Target, a bacterial YozE SAM-like domain-containing protein: MTFYNFIMGFQNDNTPFGILAEHVSEDKAFPRLEERHQVIRAYVMSNYTDHQLIETTNRAISLYMAN

Starting nanobody, numbered sequentially: QVQLVESGGGLVQAGGSLRLSCAVSGRTSSDDVFGWFRQAPGKEREFVATILPKHGITLYADSVKGRFTISRDTAKNMVFLQMNSLKIEDTALYYCAVIDPSNSYYFDDPNEFEYWGQGTQVTVSS

In silico complex, binder last:
Amino acid sequence: MTFYNFIMGFQNDNTPFGILAEHVSEDKAFPRLEERHQVIRAYVMSNYTDHQLIETTNRAISLYMAN
Amino acid sequence: QVQLVESGGGLVQAGGSLRLSCAVSGRTSSDDVFGWFRQAPGKEREFVATILPKHGITLYADSVKGRFTISRDTAKNMVFLQMNSLKIEDTALYYCAVIDPSNSYYFDDPNEFEYWGQGTQVTVSS
């Protein structure tokens, strides 16, 4: 399962993960086929400036890696 | 507004199994996240397992992966922890906890959980 498909499972939730899912869905450059968490983290660290979104991504990666 | 009551603890030999139960009463939501935590004498409370029933997601501490299984029975309003292949180091007071995830994403951090049960003792002997 790609990270994109994992986080889209939270789309429309009224939660920090739902906010991240919406932002990622609107990001045309997001690596949607990527399964490697290191690549996802590097992309977000380089392309996102909102520290809350970055923190939420790190937590989402933890959930993704555990499942 | 939410009450949690654990049961099923006891004395068991190493290698044995126990099933812990958590009866949930009061206001709950389909979004609620449930966890099991434990505290051994002289140690801080530690994460054991969490379930996000809405998303079908479970999390386990590395020390219990493959041995413990968390599950949710929404119809009975119960949360379970099936503990197999028990080890002496699993000896602890086990707590059930719940959080509304609206403002949280640290589902393995006991400080994030809002409501707690009183705990049930699990003692594993050699």

Nothing here was measured; every structure and effect is a prediction.

## Step 1

The binder's replacements were leucine 52 to tyrosine, lysine 54 to histidine and histidine 55 to tyrosine in CDR2, and tyrosine 105 to tryptophan in CDR3. The starting design had no reliable placement on the target. With these present, predicted binding appeared diminished. The variant also lacked a placement, so contacts offered no explanation, and it was dropped.

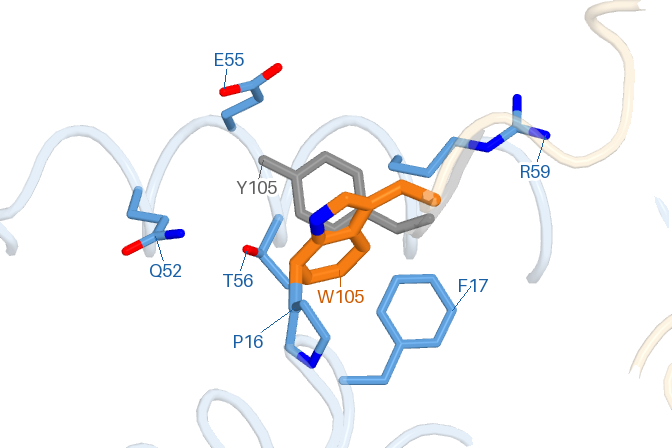
Tyrosine 105 to tryptophan near target Pro16, Phe17 and Arg59, with old side chains gray, new ones orange and target residues blue. These views use one predicted model apiece and draw its polar contacts as dashes; the text follows the consensus of the predictions, so the two can differ.

## Step 2

The still unplaced binder changed aspartate 31 to asparagine (CDR1), leucine 52 to isoleucine, tyrosine 105 to glutamine and glutamate 112 to tyrosine (CDR3). With these, it held the target more firmly in the model and became the running best.

A pose emerged. Gln105 lay against target Pro16, Phe17 and Arg59 and hydrogen-bonded to Thr56. Asn31 grazed target Asp13 and Thr15, Ile52 grazed Leu63, and Tyr112 made no lasting contact. Credit could not be divided.

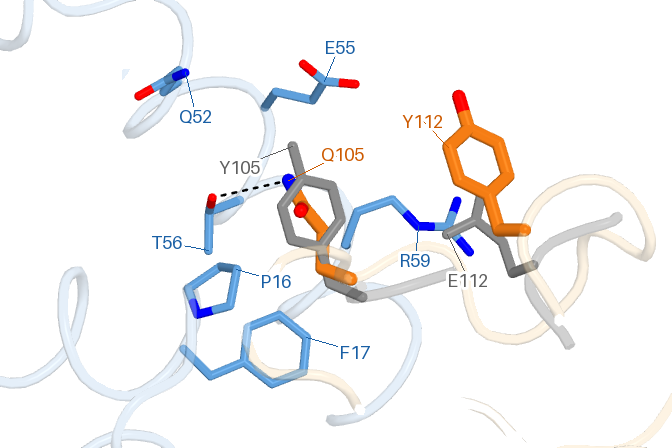
Tyrosine 105 to glutamine and glutamate 112 to tyrosine, with target Phe17, Thr56 and Arg59.

## Step 3

Isoleucine 52 to aspartate came with serine 104 to leucine and tyrosine 106 to serine. Ile52 and Ser104 had brushed target Leu63 and Pro16 respectively, while Tyr106 lay against Glu55 and Arg59, hydrogen-bonding to the former. With these introduced, predicted affinity fell. The discarded variant had no dependable pose; a charge beside target Leu63 or the missing ring may have contributed.

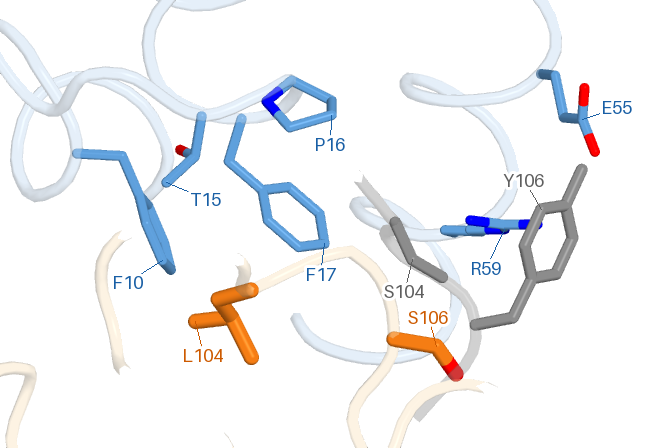
Tyrosine 106 to serine and serine 104 to leucine, with target Pro16, Glu55 and Arg59.

## Step 4

Serine 104 to tyrosine enlarged a binder residue that only skimmed target Pro16. It rendered the binder more potent in predicted binding and was kept.

Tyr104 covered target Phe10, Thr15 and Phe17 and hydrogen-bonded to Thr15, probably by reaching surface that serine could not. Binder Gln105 traded its hydrogen bond to Thr56 for a backbone one to Arg59.

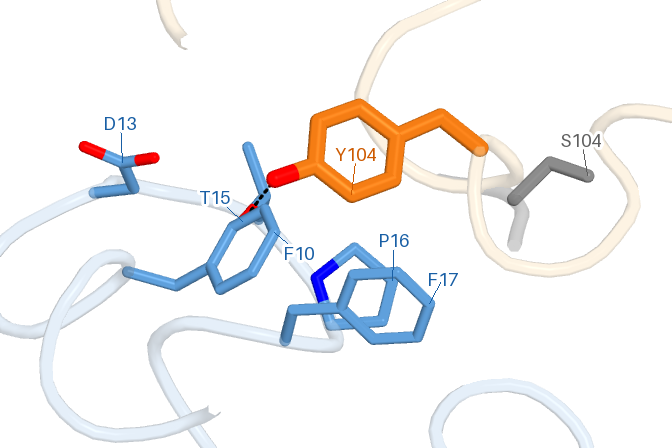
Serine 104 to tyrosine, with target Phe10, Thr15 and Phe17.

## Step 5

Leucine 59 to glutamate altered a CDR2 residue lightly touching target Ala66. The computed call was worse, and leucine stayed. Glu59 merely brushed target Ser62, Leu63 and Ala66, and binder Phe107 left Phe17. This uncharged patch presumably offered a carboxylate little compensation for shedding water.

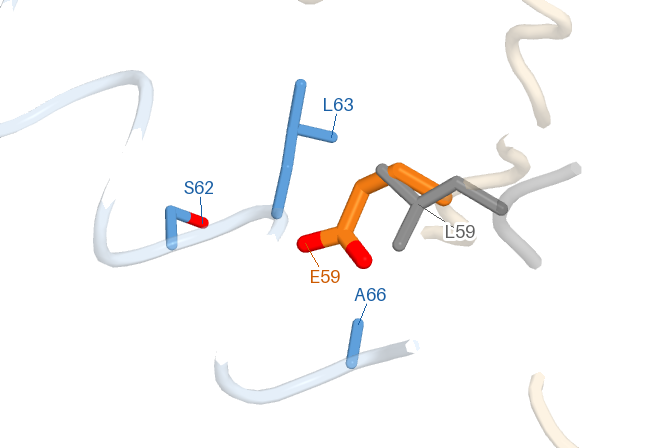
Leucine 59 to glutamate, with target Ser62, Leu63 and Ala66.

## Step 6

Phenylalanine 107 to lysine changed a CDR3 residue resting on target Phe17 and Leu63. Next to the running best, the variant was predicted to bind far worse and was rejected. No credible pose remained, plausibly because a positive charge had replaced a ring on hydrophobic surface near target Arg59.

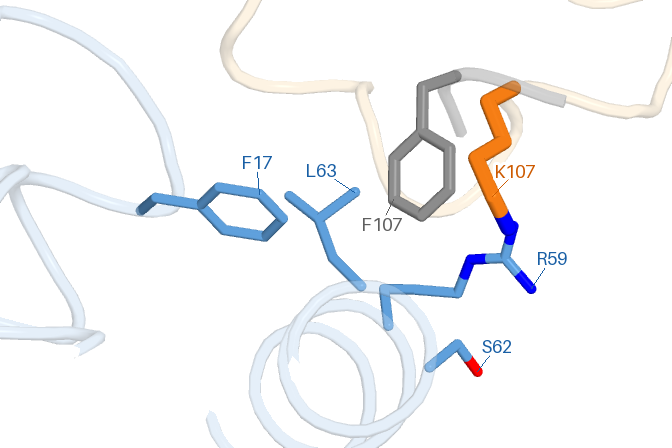
Phenylalanine 107 to lysine, overlaid on the earlier pose, with target Phe17, Arg59 and Leu63.

## Step 7

Isoleucine 99 to leucine concerned a CDR3 residue with no persistent target contact. In its presence, predicted binding appeared greatly enhanced, giving a new running best.

Leu99 also stayed off the target. Binder Tyr104 gained Pro16 but lost its hydrogen bond to Thr15, and Gln105 left Phe17. These shifts did not explain the gain; removing a beta branch may have helped the loop settle.

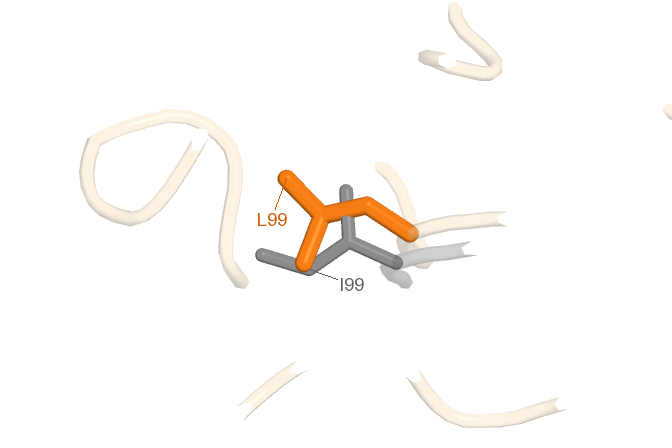
Isoleucine 99 to leucine, with no target residue close enough to draw.

## Step 8

Threonine 58 to serine accompanied phenylalanine 107 to leucine. Thr58 had grazed target Asn67, and Phe107 had covered Phe17, Arg59 and Leu63. With both, the modelled binder held the target far less firmly, and neither was retained.

Ser58 formed a backbone hydrogen bond to target Asn67, but Leu107 reached only Leu63, and binder Tyr106 lost its hydrogen bond to Glu55. Hydrophobicity without a broad ring seemed insufficient, though the replacement was not isolated.

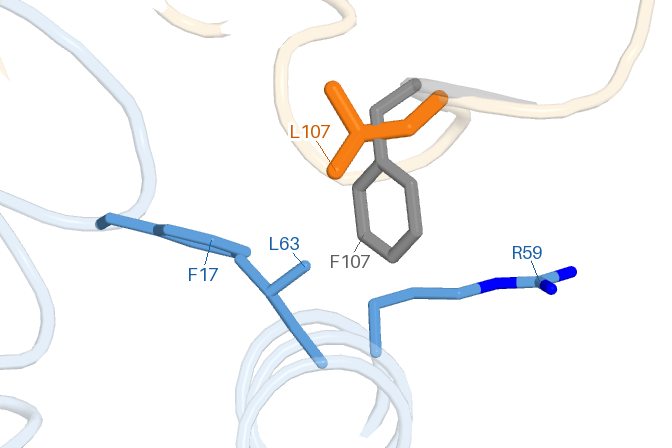
Phenylalanine 107 to leucine, with target Phe17, Arg59 and Leu63.

## Step 9

The replacements were asparagine 31 to tyrosine, serine 102 to glutamine, tyrosine 104 to asparagine and glutamine 105 to asparagine. On the target, Asn31 had contacted Thr15; Ser102 had skimmed Pro16; Tyr104 had spanned Phe10 and Thr15 through Phe17; and Gln105 had met Pro16 and Arg59. With these introduced, computed affinity fell sharply, and the set was dropped.

Tyr31 spread over target Asp13 through Thr15, but Asn104 disengaged and Asn105 exchanged Pro16 for Phe17. Lost CDR3 coverage may have outweighed the added contacts.

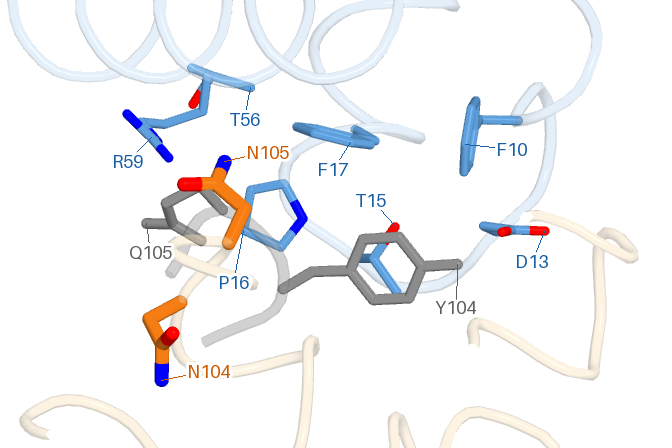
Glutamine 105 and tyrosine 104 each to asparagine, with target Phe10, Pro16 and Phe17.

## Step 10

Isoleucine 52 to tyrosine joined histidine 55 to asparagine and tyrosine 104 to isoleucine. Ile52 had brushed target Leu63, His55 had touched Phe10 and hydrogen-bonded to Asp13, and Tyr104 had covered Phe10 and Thr15 through Phe17. The combination rendered the binder far less potent in predicted binding and was discarded.

The pose shifted. Tyr52 took over His55's partners, Ile104 kept only the target phenylalanines, and binder Ile57 left Leu63. The bulkier Tyr52 may have displaced CDR2.

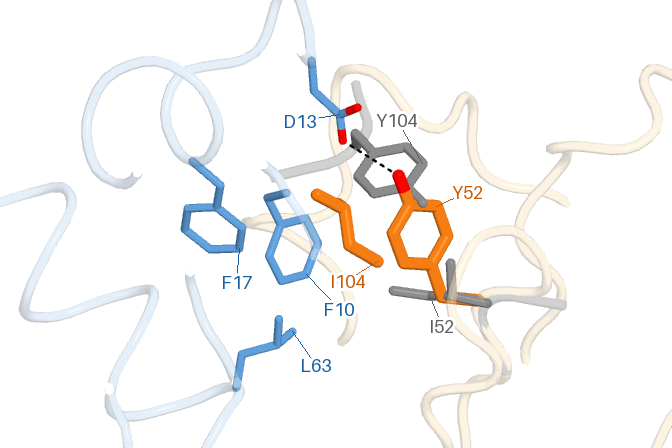
Tyrosine 104 to isoleucine and isoleucine 52 to tyrosine, the old binder overlaid on the new pose, with target Phe10, Asp13 and Leu63.

## Step 11

Glutamate 114 to aspartate shortened a CDR3 side chain lacking steady target contact. The computed call was no real difference, so the running best stood. Asp114 likewise stayed clear and kept the charge, which probably explained the indifference.

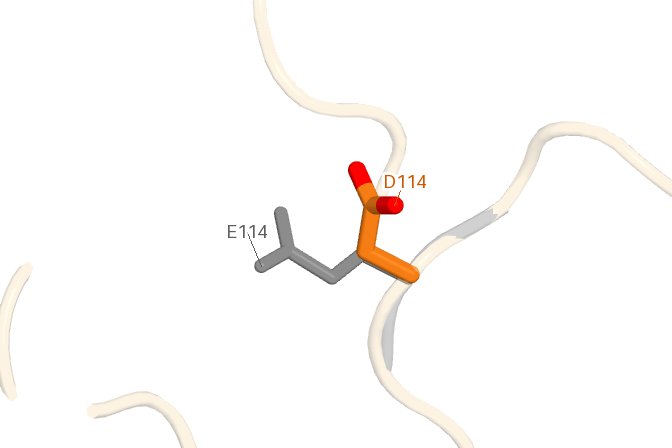
Glutamate 114 to aspartate, with no target residue close enough to draw.

## Step 12

CDR3 changed proline 101 to glycine, tyrosine 104 to serine and phenylalanine 113 to tyrosine. Pro101 had skimmed target Asn14 through Pro16, Tyr104 had retained its broad patch, and Phe113 had no regular contact. Next to the running best, this variant was predicted to bind better and succeeded it.

Gly101 grazed target Thr15 and Pro16, Ser104 touched only Phe17, Tyr113 stayed clear, and binder Tyr106 left Glu55. The thinner contacts did not explain the improvement, though glycine may have relaxed the loop.

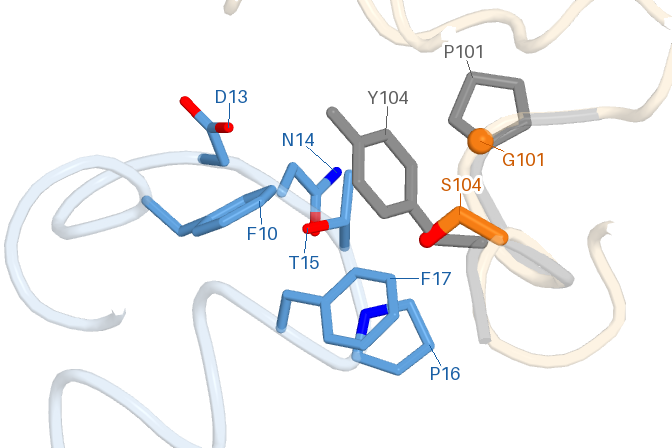
Tyrosine 104 to serine and proline 101 to glycine, with target Thr15, Pro16 and Phe17.

## Step 13

Lysine 54 to arginine came with serine 102 to asparagine and glutamine 105 to asparagine. Lys54 had salt-bridged target Asp13, Ser102 had brushed Pro16, and Gln105 had engaged Pro16 and Arg59. In their presence, predicted binding appeared greatly diminished. The rejected variant could not be reliably placed, suggesting that side-chain shape mattered even with charge and polarity preserved.

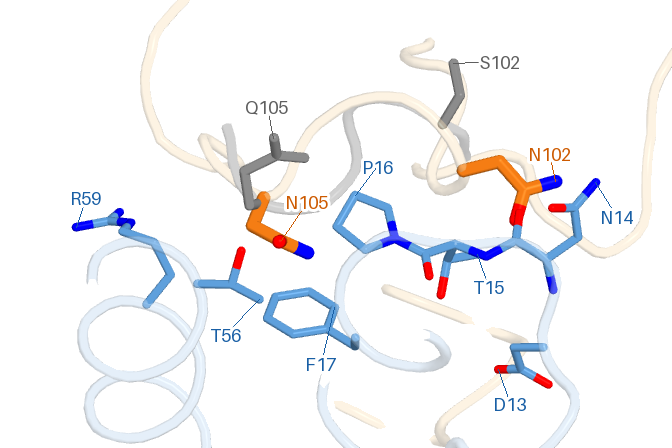
Glutamine 105 and serine 102 each to asparagine, overlaid on the earlier pose, with target Pro16 and Arg59.

## Step 14

The replacements were lysine 54 to glutamate, serine 104 to valine and tyrosine 106 to phenylalanine. The old residues had respectively paired with target Asp13, rested on Phe17 and grazed Gln52. With these, the modelled binder held the target far less firmly, and none was kept. The pose became uncertain; repulsion between Glu54 and target Asp13 was a likely contributor.

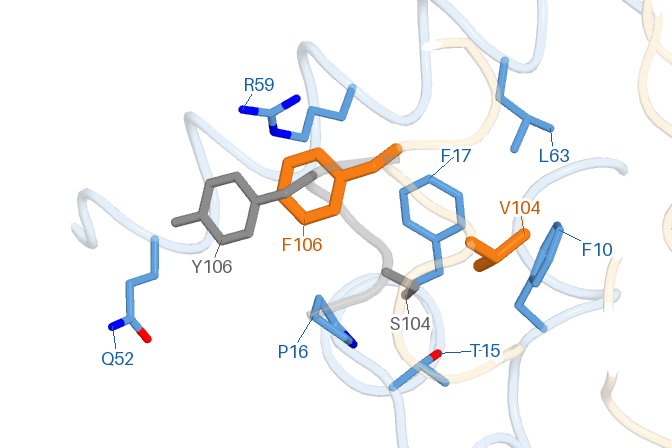
Serine 104 to valine and tyrosine 106 to phenylalanine, with target Phe17 and Gln52.

## Step 15

Glutamine 105 to isoleucine accompanied phenylalanine 107 to tryptophan. Gln105 had contacted target Pro16 and Arg59, while Phe107 lay on Phe17, Arg59 and Leu63. With both introduced, predicted affinity rose, and they were carried forward.

Ile105 added target Phe17, Glu55 and Thr56 while preserving the backbone hydrogen bond to Arg59. Trp107 exchanged Phe17 for Ser62, and binder Ile52 and Leu59 closed onto Leu63. Together, the pair probably buried more nonpolar surface.

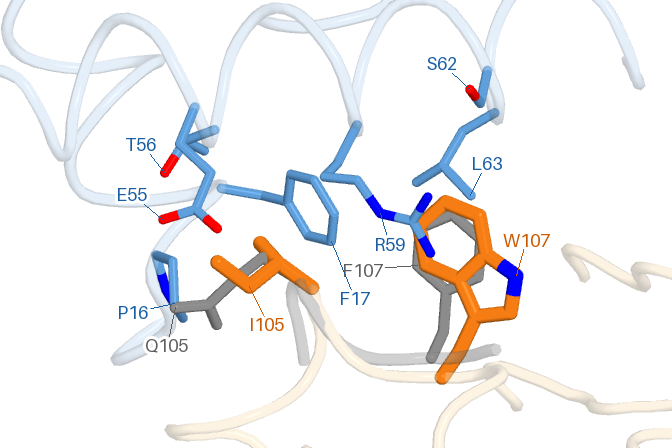
Glutamine 105 to isoleucine and phenylalanine 107 to tryptophan, with target Phe17, Arg59 and Leu63.

## Step 16

The binder changed asparagine 31 to serine, isoleucine 57 to threonine, serine 104 to asparagine and aspartate 108 to isoleucine. On the target, Asn31 had touched Thr15; Ile57 had nestled against Phe6, Phe10 and Leu63; Ser104 had met Phe17; and Asp108 had salt-bridged Arg59. The set rendered the binder far less potent in predicted binding and was dropped. No trustworthy pose survived, perhaps because a hydrophobic anchor and a charge pair disappeared together.

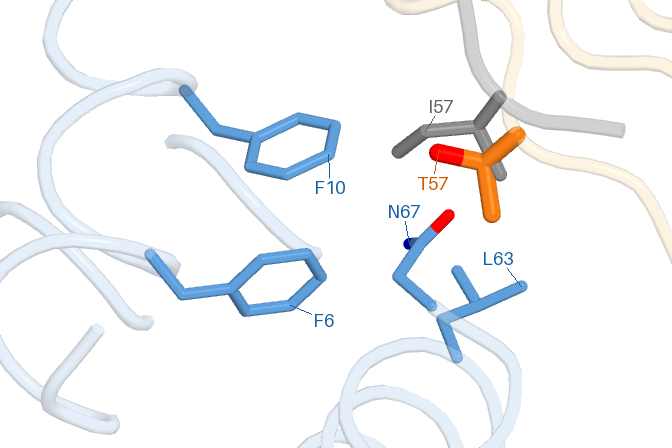
Isoleucine 57 to threonine, with target Phe6, Phe10 and Leu63.

## Step 17

Glycine 101 to tyrosine put a ring where the binder had skimmed target Thr15 and Pro16. The computed call was far worse, and glycine stayed.

Tyr101 met target Phe10 and Thr15 and hydrogen-bonded to Asp13. However, binder Asn31 lost Thr15, Ser104 lost Phe17, and Trp107 moved from Ser62 to Phe17, suggesting that the ring crowded its neighbours.

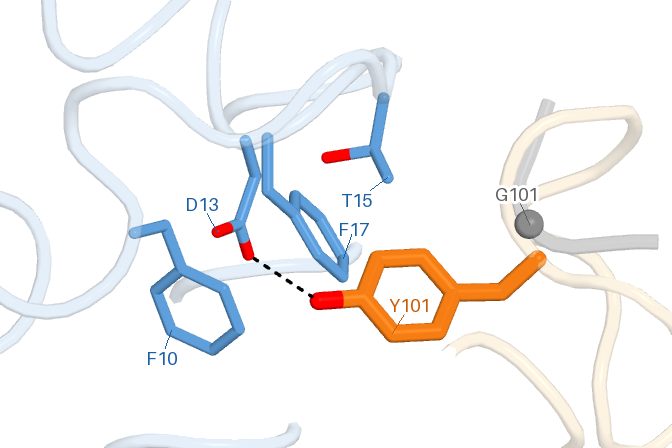
Glycine 101 to tyrosine, with target Phe10, Asp13 and Thr15.

## Step 18

Serine 104 to asparagine altered a binder residue resting on target Phe17. Next to the running best, the variant was predicted to bind worse and was rejected. Asn104 kept Phe17 and gained contact and a hydrogen bond with target Thr15, so contacts did not explain the decline.

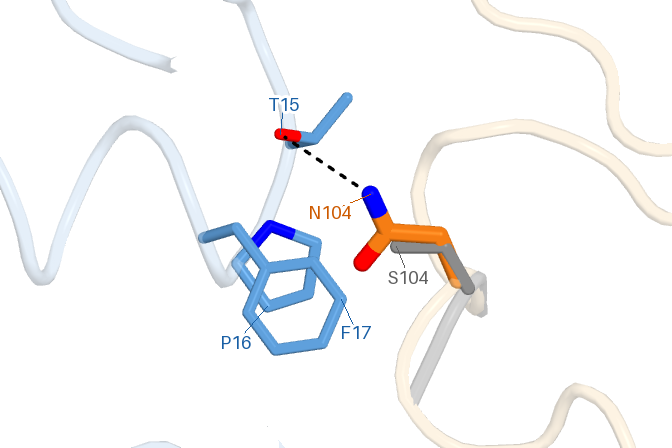
Serine 104 to asparagine, with target Thr15, Pro16 and Phe17.

## The best design and the target's preferences

The design from step 15 was best overall, with a confidently modelled interface and far better predicted binding than the start: QVQLVESGGGLVQAGGSLRLSCAVSGRTSSNDVFGWFRQAPGKEREFVATIIPKHGITLYADSVKGRFTISRDTAKNMVFLQMNSLKIEDTALYYCAVLDGSNSIYWDDPNYYEYWGQGTQVTVSS

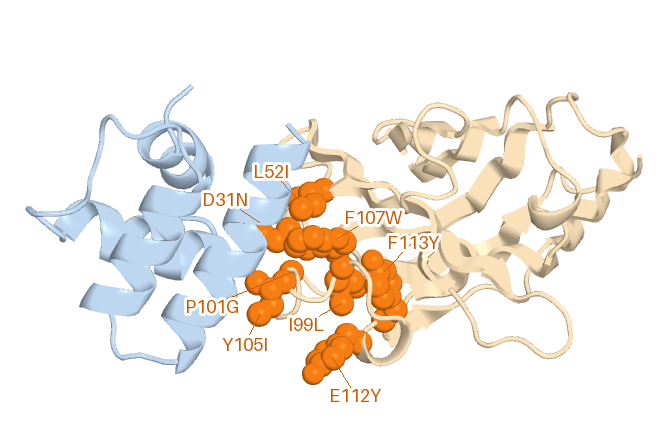
The final complex, with the target pale blue, the binder pale orange and side chains differing from the start as orange spheres.

The predictions favored nonpolar coverage of the target's helices. In CDR2, Ile57 covered target Phe6, Phe10 and Leu63, with Ile52 and Leu59 also on Leu63. In CDR3, Ile105 filled the space between target Pro16, Phe17 and Arg59, and an aromatic residue at 107 spanned Arg59 and Leu63.

They also favored complementary polar partners: binder Lys54 and His55 for target Asp13, Asp108 for Arg59, and Asn31 beside Thr15. Most of these preferences rested on grouped replacements. Leu99 was individually favored despite lying off the interface, while position 104 accepted tyrosine or serine in different backgrounds.

The modelled choices to avoid were glutamate at binder position 59, lysine at 107, tyrosine at 101, asparagine at 104 and, less certainly, an acid at 54. Extra contacts alone were a poor guide to predicted affinity.